The target was a DUF4269 domain-containing protein from Kiloniella.

Target sequence: MPRDYLQVIAQLDLTSVLQGYQYTIIGTPPLEIDIDSSDLDIACQADDPAVLSRHLRHCYGHYPDYLEKEYHFSSLSARIVTFEMQEWPVEFFIQNQPLSQQNGVRHFAIEKRLLDLCGPSFKQSVIALKNRGIKTEPAFAELLGIKGDPYINLLKLENCSDSQLRGLYFSRENPGHM

Starting minibinder sequence: QKSLEERWEEFFERNAELFSGVEVRDVDGDKSKDKKKTKRERERDYRVRRRLYELQEEEEEEQ

None of these binders was made or assayed, and both the structures and the effects on binding are computed predictions.

## Design 1: position 54

Glutamate 54 in the binder's second helix was mutated to isoleucine, and the predicted interaction gained strength over the starting sequence. Glu54 had hydrogen-bonded to the target's Asn103 but sat near the target's Asp149, another negative charge. Ile54 instead lay against the target's Tyr151 and Ile152. Replacing a repelled charge with nonpolar contact probably outweighed the loss of that hydrogen bond and of a salt bridge from binder Arg50 to Asp149. This design became the parent sequence.

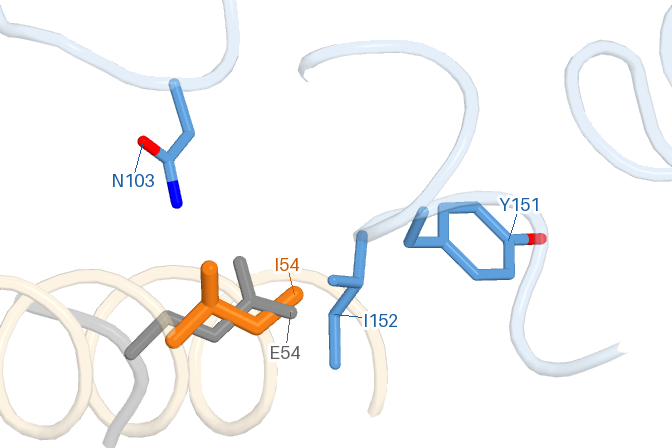
Glutamate 54 to isoleucine, with the old side chain in gray, the new one in orange, and target Asn103, Tyr151 and Ile152 in blue. Here and below, any dashes link polar atoms that lie close in one sampled model; the text counts only contacts that most of the models share.

## Design 2: position 21

The glycine 21 to lysine variant, set against the parent sequence, was a weaker predicted binder. Gly21, at the end of the first helix, had only grazed the target's His72 and Phe73, whereas lysine rested on Phe73. Binder Arg50 and Arg51 gained salt bridges, but binder Leu52, Ile54 and Gln56 lost contact with target His72, Ile152 and Ser74, respectively. These mixed changes gave no clear explanation, and the mutation was not kept.

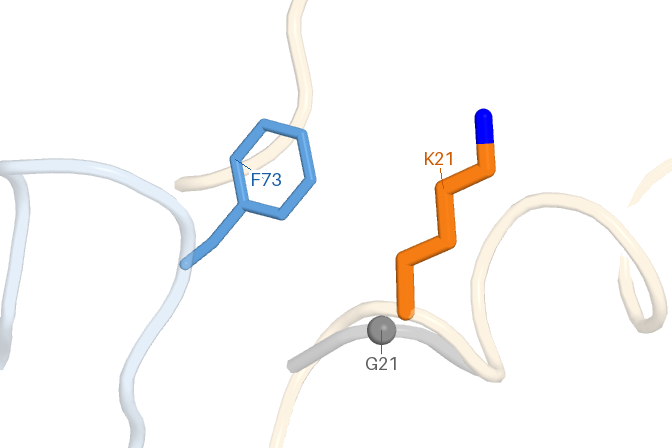
Glycine 21 to lysine, beside target Phe73.

## Design 3: position 11

Mutating phenylalanine 11 to leucine appeared to impair binding in the model. From the first helix, the phenylalanine ring had covered the target's Asp149, Pro150 and Tyr151, and leucine fell short of Tyr151. Nearby, binder Trp8 lost its hydrogen bond and packing with target Glu142, and binder Phe12 left target Lys135. The ring may have been needed to seat this whole face of the helix. The parent sequence stayed as it was.

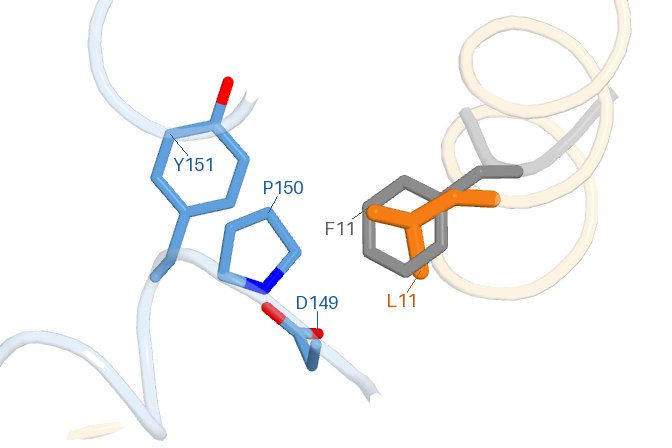
Phenylalanine 11 to leucine, with target Asp149, Pro150 and Tyr151.

## Design 4: position 23

With glutamate 23 mutated to aspartate, the predicted interaction lost a great deal of strength against the parent sequence. This residue lay in the binder's strand, which paired with a target strand, and both versions made a backbone hydrogen bond to target His72. Further along, binder Arg25 lost its salt bridge to target Glu70, although it also moved away from the like charge of target Arg79. Aspartate is less at home in a strand than glutamate and may have strained the pairing, but the contacts hardly accounted for so large a drop. The mutation was discarded.

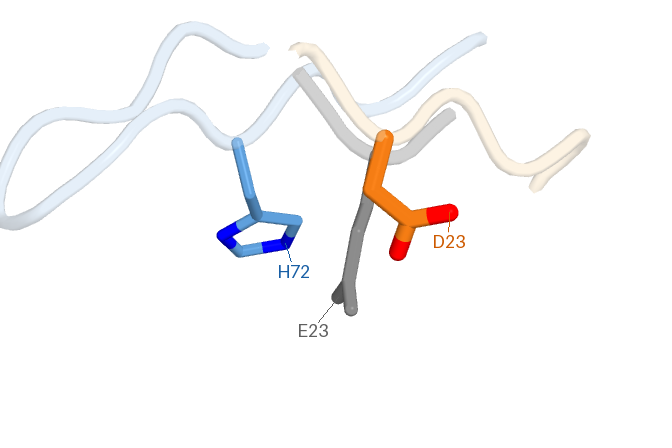
Glutamate 23 to aspartate, next to target His72.

## Design 5: position 28

The aspartate 28 to alanine variant was predicted to be a stronger binder than the parent sequence. At the end of the binder's strand, Asp28 had formed a salt bridge with the target's Arg57 while lying close to the target's negatively charged Glu68. Alanine still touched Arg57 and made a backbone hydrogen bond to Glu68. Elsewhere, binder Lys37 and Arg44 gained salt bridges to target Asp65 and Asp39. Relief of the repulsion was plausibly worth more than the bridge to Arg57. This design became the parent sequence.

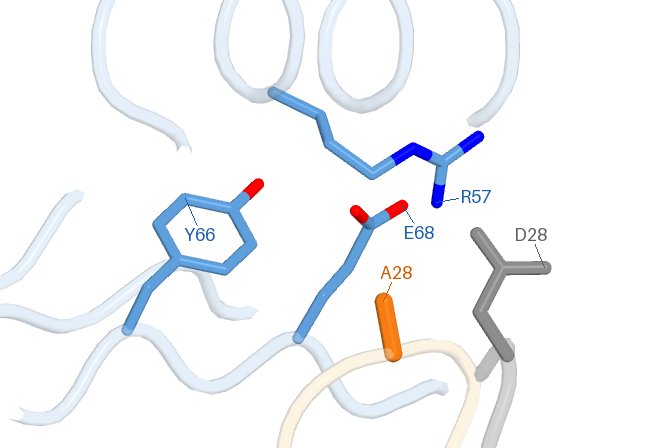
Aspartate 28 to alanine, among target Arg57, Tyr66 and Glu68.

## Design 6: position 40

Arginine 40 to lysine, in the second helix, appeared to have little or no effect on modelled binding. Lysine preserved the salt bridge to the target's Asp39 and traded contact with target Pro89 for a hydrogen bond to the backbone of target Ser37. Either positive side chain seemed able to serve this acidic loop. The parent sequence retained arginine.

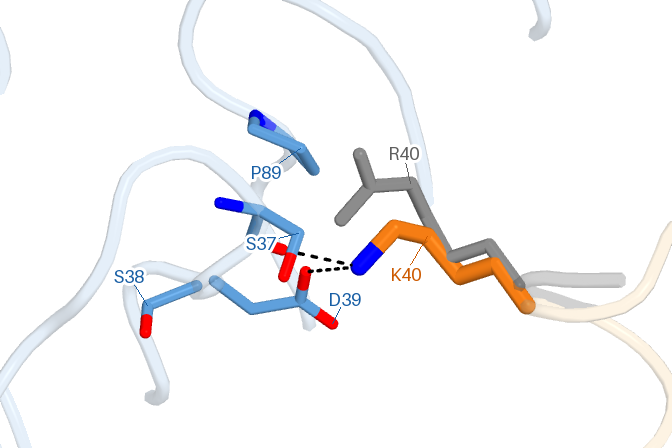
Arginine 40 to lysine, with target Ser37, Ser38, Asp39 and Pro89.

## Design 7: positions 8, 24 and 28

Tryptophan 8 to leucine, valine 24 to phenylalanine and alanine 28 to valine were made together, and the predicted interaction lost much of the parent sequence's strength. The binder could not be placed reliably on the target, so the new contacts were unknown. Trp8 had lain among the target's Ile134, Pro138, Glu142 and Pro150 and hydrogen-bonded to Glu142, which leucine's side chain cannot do. Val24 had fitted against target Lys69 and Tyr71, and Ala28 against target Arg57, where larger residues might crowd the paired strands. Any of the three could have been responsible, and none was kept.

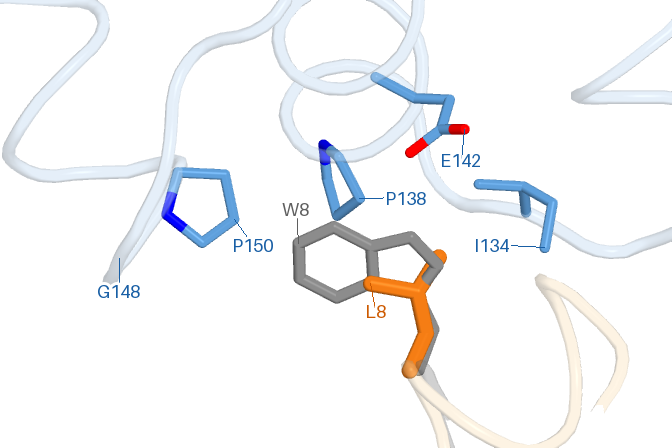
Tryptophan 8 to leucine, with target Ile134, Pro138, Glu142, Gly148 and Pro150.

## Design 8: position 15

Compared with the parent sequence, the asparagine 15 to glutamine variant was a weaker predicted binder. Both amides only brushed the target's Asp149 from the first helix, so the direct contact explained little. The longer side chain may have disturbed binder Phe11, which lost its contact with target Tyr151, though contacts were both gained and lost further away. Asparagine was retained.

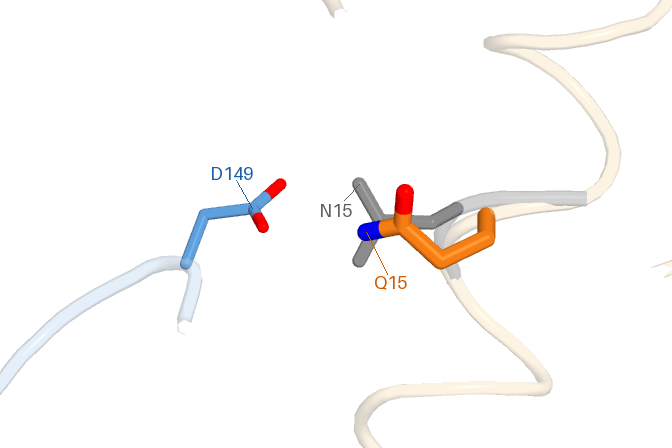
Asparagine 15 to glutamine, near target Asp149.

## Design 9: position 11

Phenylalanine 11 to alanine appeared to impair predicted binding. Alanine made no lasting contact with the target, leaving the surface of Asp149, Pro150 and Tyr151 without its ring. As with leucine, binder Trp8 parted from target Glu142 and binder Phe12 from target Lys135. The repeat suggested that the helix's aromatic residues worked as a unit. The parent sequence was unchanged.

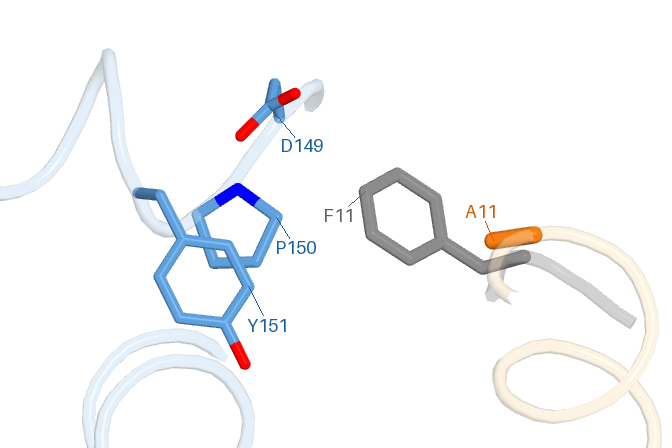
Phenylalanine 11 to alanine, opposite target Asp149, Pro150 and Tyr151.

## Design 10: position 51

When arginine 51 in the second helix was mutated to glutamine, the computed interaction lost strength against the parent sequence. Arg51 had formed a salt bridge with the target's Glu91 and lain along the target's Phe93. The shorter, neutral glutamine only skimmed target Phe93, Asn103 and Gly104. The site probably called for both reach and positive charge, and arginine stayed.

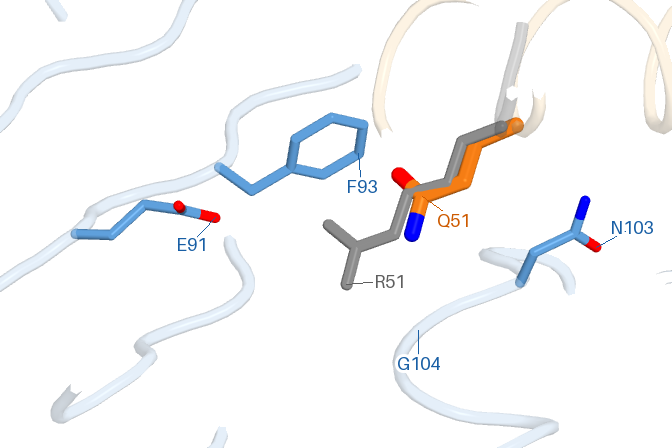
Arginine 51 to glutamine, with target Glu91, Phe93, Asn103 and Gly104.

## Design 11: positions 21, 27 and 59

A variant combining glycine 21 to lysine, valine 27 to isoleucine and glutamate 59 to lysine was a stronger predicted binder than the parent sequence. In the strand, Ile27 kept valine's backbone hydrogen bond to target Glu68 and its contacts with Glu68 and Lys69, and also reached target Glu70 and Arg79. Lys21 again rested on target Phe73. Near the end of the second helix, Lys59 settled against target Leu76, which glutamate had scarcely reached.

Each mutation added packing, but none could be credited individually. Lys21 alone had lowered predicted binding in an earlier parent sequence, so it may have been helpful only in this setting, or carried by the others. All three entered the new parent sequence.

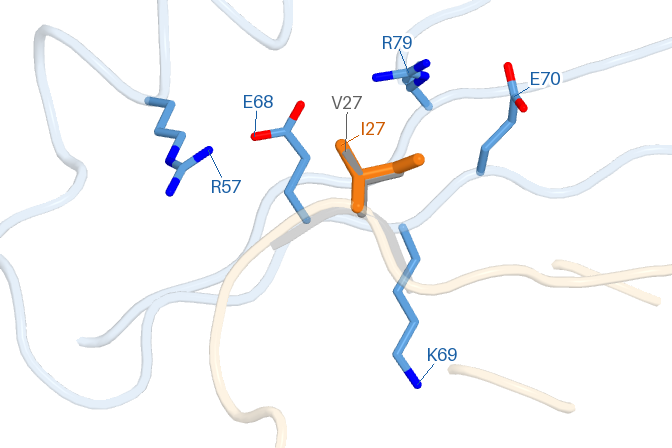
Valine 27 to isoleucine, with target Arg57, Glu68, Lys69, Glu70 and Arg79.

## Design 12: position 59

Lysine 59 to arginine appeared to leave predicted binding about where it was. Arginine lay against the target's Leu76 as lysine had, and added a hydrogen bond to target Gln97. At this peripheral position, such a bond may have been worth little more than one to water. The parent sequence kept lysine.

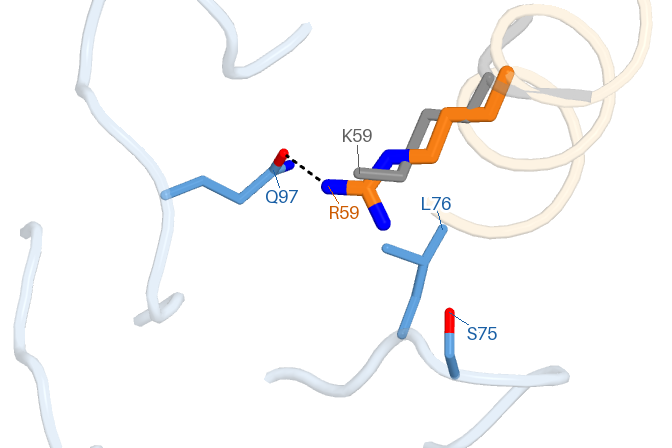
Lysine 59 to arginine, beside target Ser75, Leu76 and Gln97.

## Design 13: positions 22, 28 and 50

With valine 22 to glutamine, alanine 28 to aspartate and arginine 50 to leucine, the predicted interaction was far weaker than that of the parent sequence. In the loop before the strand, Val22 had touched both Tyr71 and Phe73 of the target, and the polar glutamine kept only Phe73. Asp28 restored its salt bridge to target Arg57 and kept the backbone hydrogen bond to target Glu68, but brought back a residue that the model had already disfavored. Leu50 touched target Tyr151 as arginine had, while binder Phe11 lost that contact. The drop could not be divided among the mutations, and all were discarded.

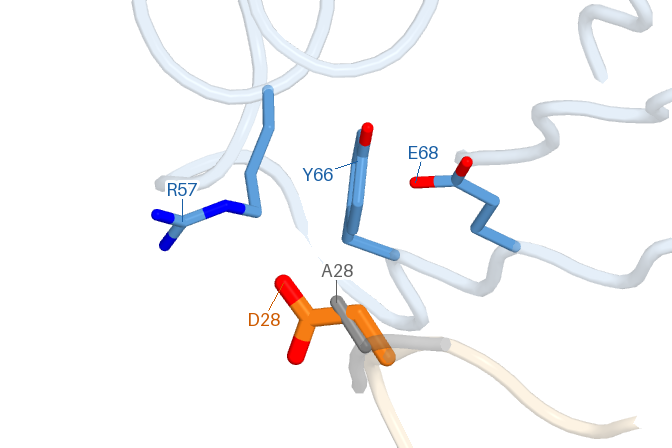
Alanine 28 to aspartate, among target Arg57, Tyr66 and Glu68.

## Design 14: positions 5, 11 and 47

The variant carrying glutamate 5 to glutamine, phenylalanine 11 to isoleucine and arginine 47 to asparagine was, in the model, a weaker binder than the parent sequence. In the first helix, Gln5 gave up the salt bridge to target Arg132, and Ile11 touched only target Asp149. Binder Trp8 and Phe12 lost the same contacts as with the other replacements of Phe11. In the second helix, Arg47 had bridged target Asp39 and Glu91, whereas asparagine held no stable contact. Each loss could have contributed, and the parent sequence stood.

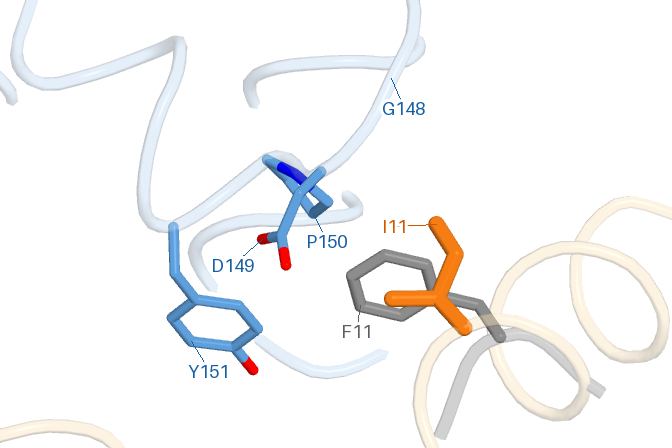
Phenylalanine 11 to isoleucine, with target Gly148, Asp149, Pro150 and Tyr151.

## Design 15: position 23

Glutamate 23 to aspartate, now made in the current parent sequence, appeared to impair modelled binding severely. This time the backbone hydrogen bond to target His72 disappeared, and Asp23 had no consistent partner on the target. That fitted the idea that aspartate unsettled the strand pairing, although the bond had survived in design 4 and its loss could not be the whole explanation. Glutamate was retained.

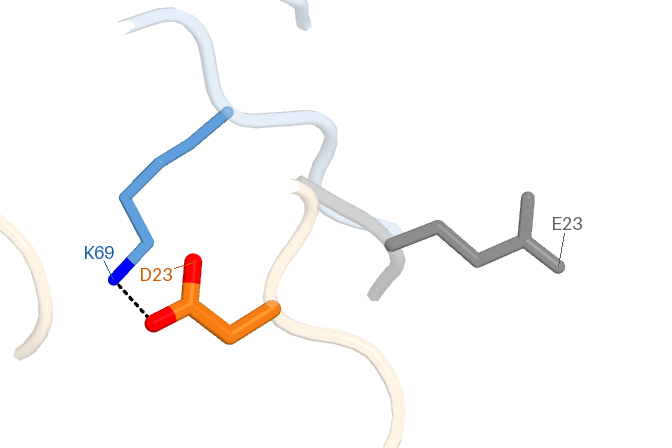
Glutamate 23 to aspartate, with target Lys69 drawn and the old binder laid onto the new pose.

## Design 16: positions 24, 50 and 59

Valine 24 to leucine, arginine 50 to leucine and lysine 59 to tyrosine gave a predicted interaction that lost a great deal of strength against the parent sequence. Leu24 kept valine's contacts with target Lys69 and Tyr71, and Leu50 added target Ile152 to its contact with Tyr151. Tyr59 failed to hold target Leu76. Binder Trp8 also separated from target Glu142, and binder Phe11 from Tyr151. Phe11 had lost that contact in the other Leu50 design too, hinting at competition for the tyrosine, but Leu50 was never tested alone. None of these mutations was kept.

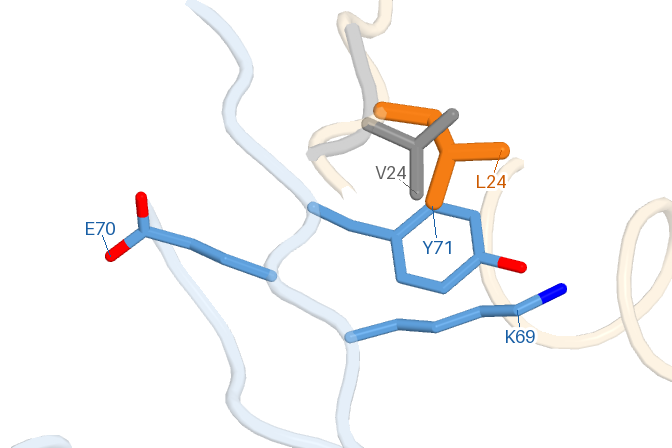
Valine 24 to leucine, with target Lys69, Glu70 and Tyr71.

## Final sequence

The best overall was design 11: QKSLEERWEEFFERNAELFSKVEVRDIAGDKSKDKKKTKRERERDYRVRRRLYILQEEKEEEQ

It carried glycine 21 to lysine, valine 27 to isoleucine, aspartate 28 to alanine, glutamate 54 to isoleucine and glutamate 59 to lysine. It was predicted to bind far better than the starting sequence, with a confidently modelled interface.

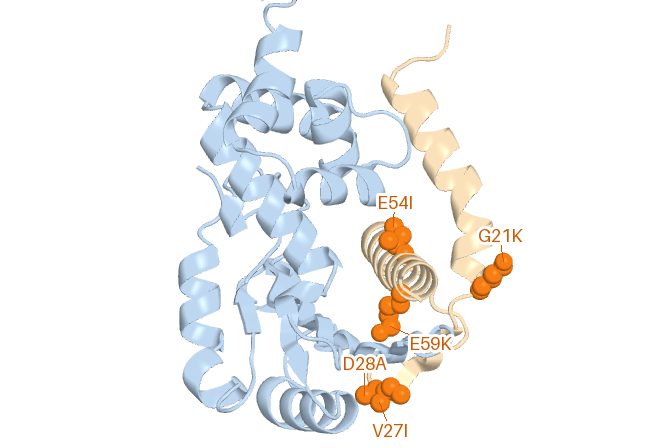
The final complex, with the target in pale blue, the binder in pale orange and the side chains that differ from the start as orange spheres.

## What the predictions favored

On the binder's first helix, the predictions favored large aromatic side chains. Phe11 over the target's Asp149, Pro150 and Tyr151 had the clearest support, with Trp8 and Phe12 completing the patch and Glu5 pairing with target Arg132.

Along the target strand from Glu68 to His72, they favored intact backbone pairing, with glutamate at binder position 23 and a small, uncharged residue at 28. The best design also had branched nonpolar residues at 22, 24 and 27, though these positions were varied only in combination.

On the second helix, they favored nonpolar isoleucine at 54 against target Tyr151 and Ile152, and long positive side chains facing target Asp39 and Glu91, notably Arg51. Binder Val48 and Leu52, never varied, packed around target Tyr71. Lysine and arginine were about equivalent at binder positions 40 and 59.

The changes to avoid, by these predictions, were aspartate at 23, a smaller side chain at 11, glutamine at 15 or 51, and acidic residues at 28 and 54, close to the target's own Glu68 and Asp149.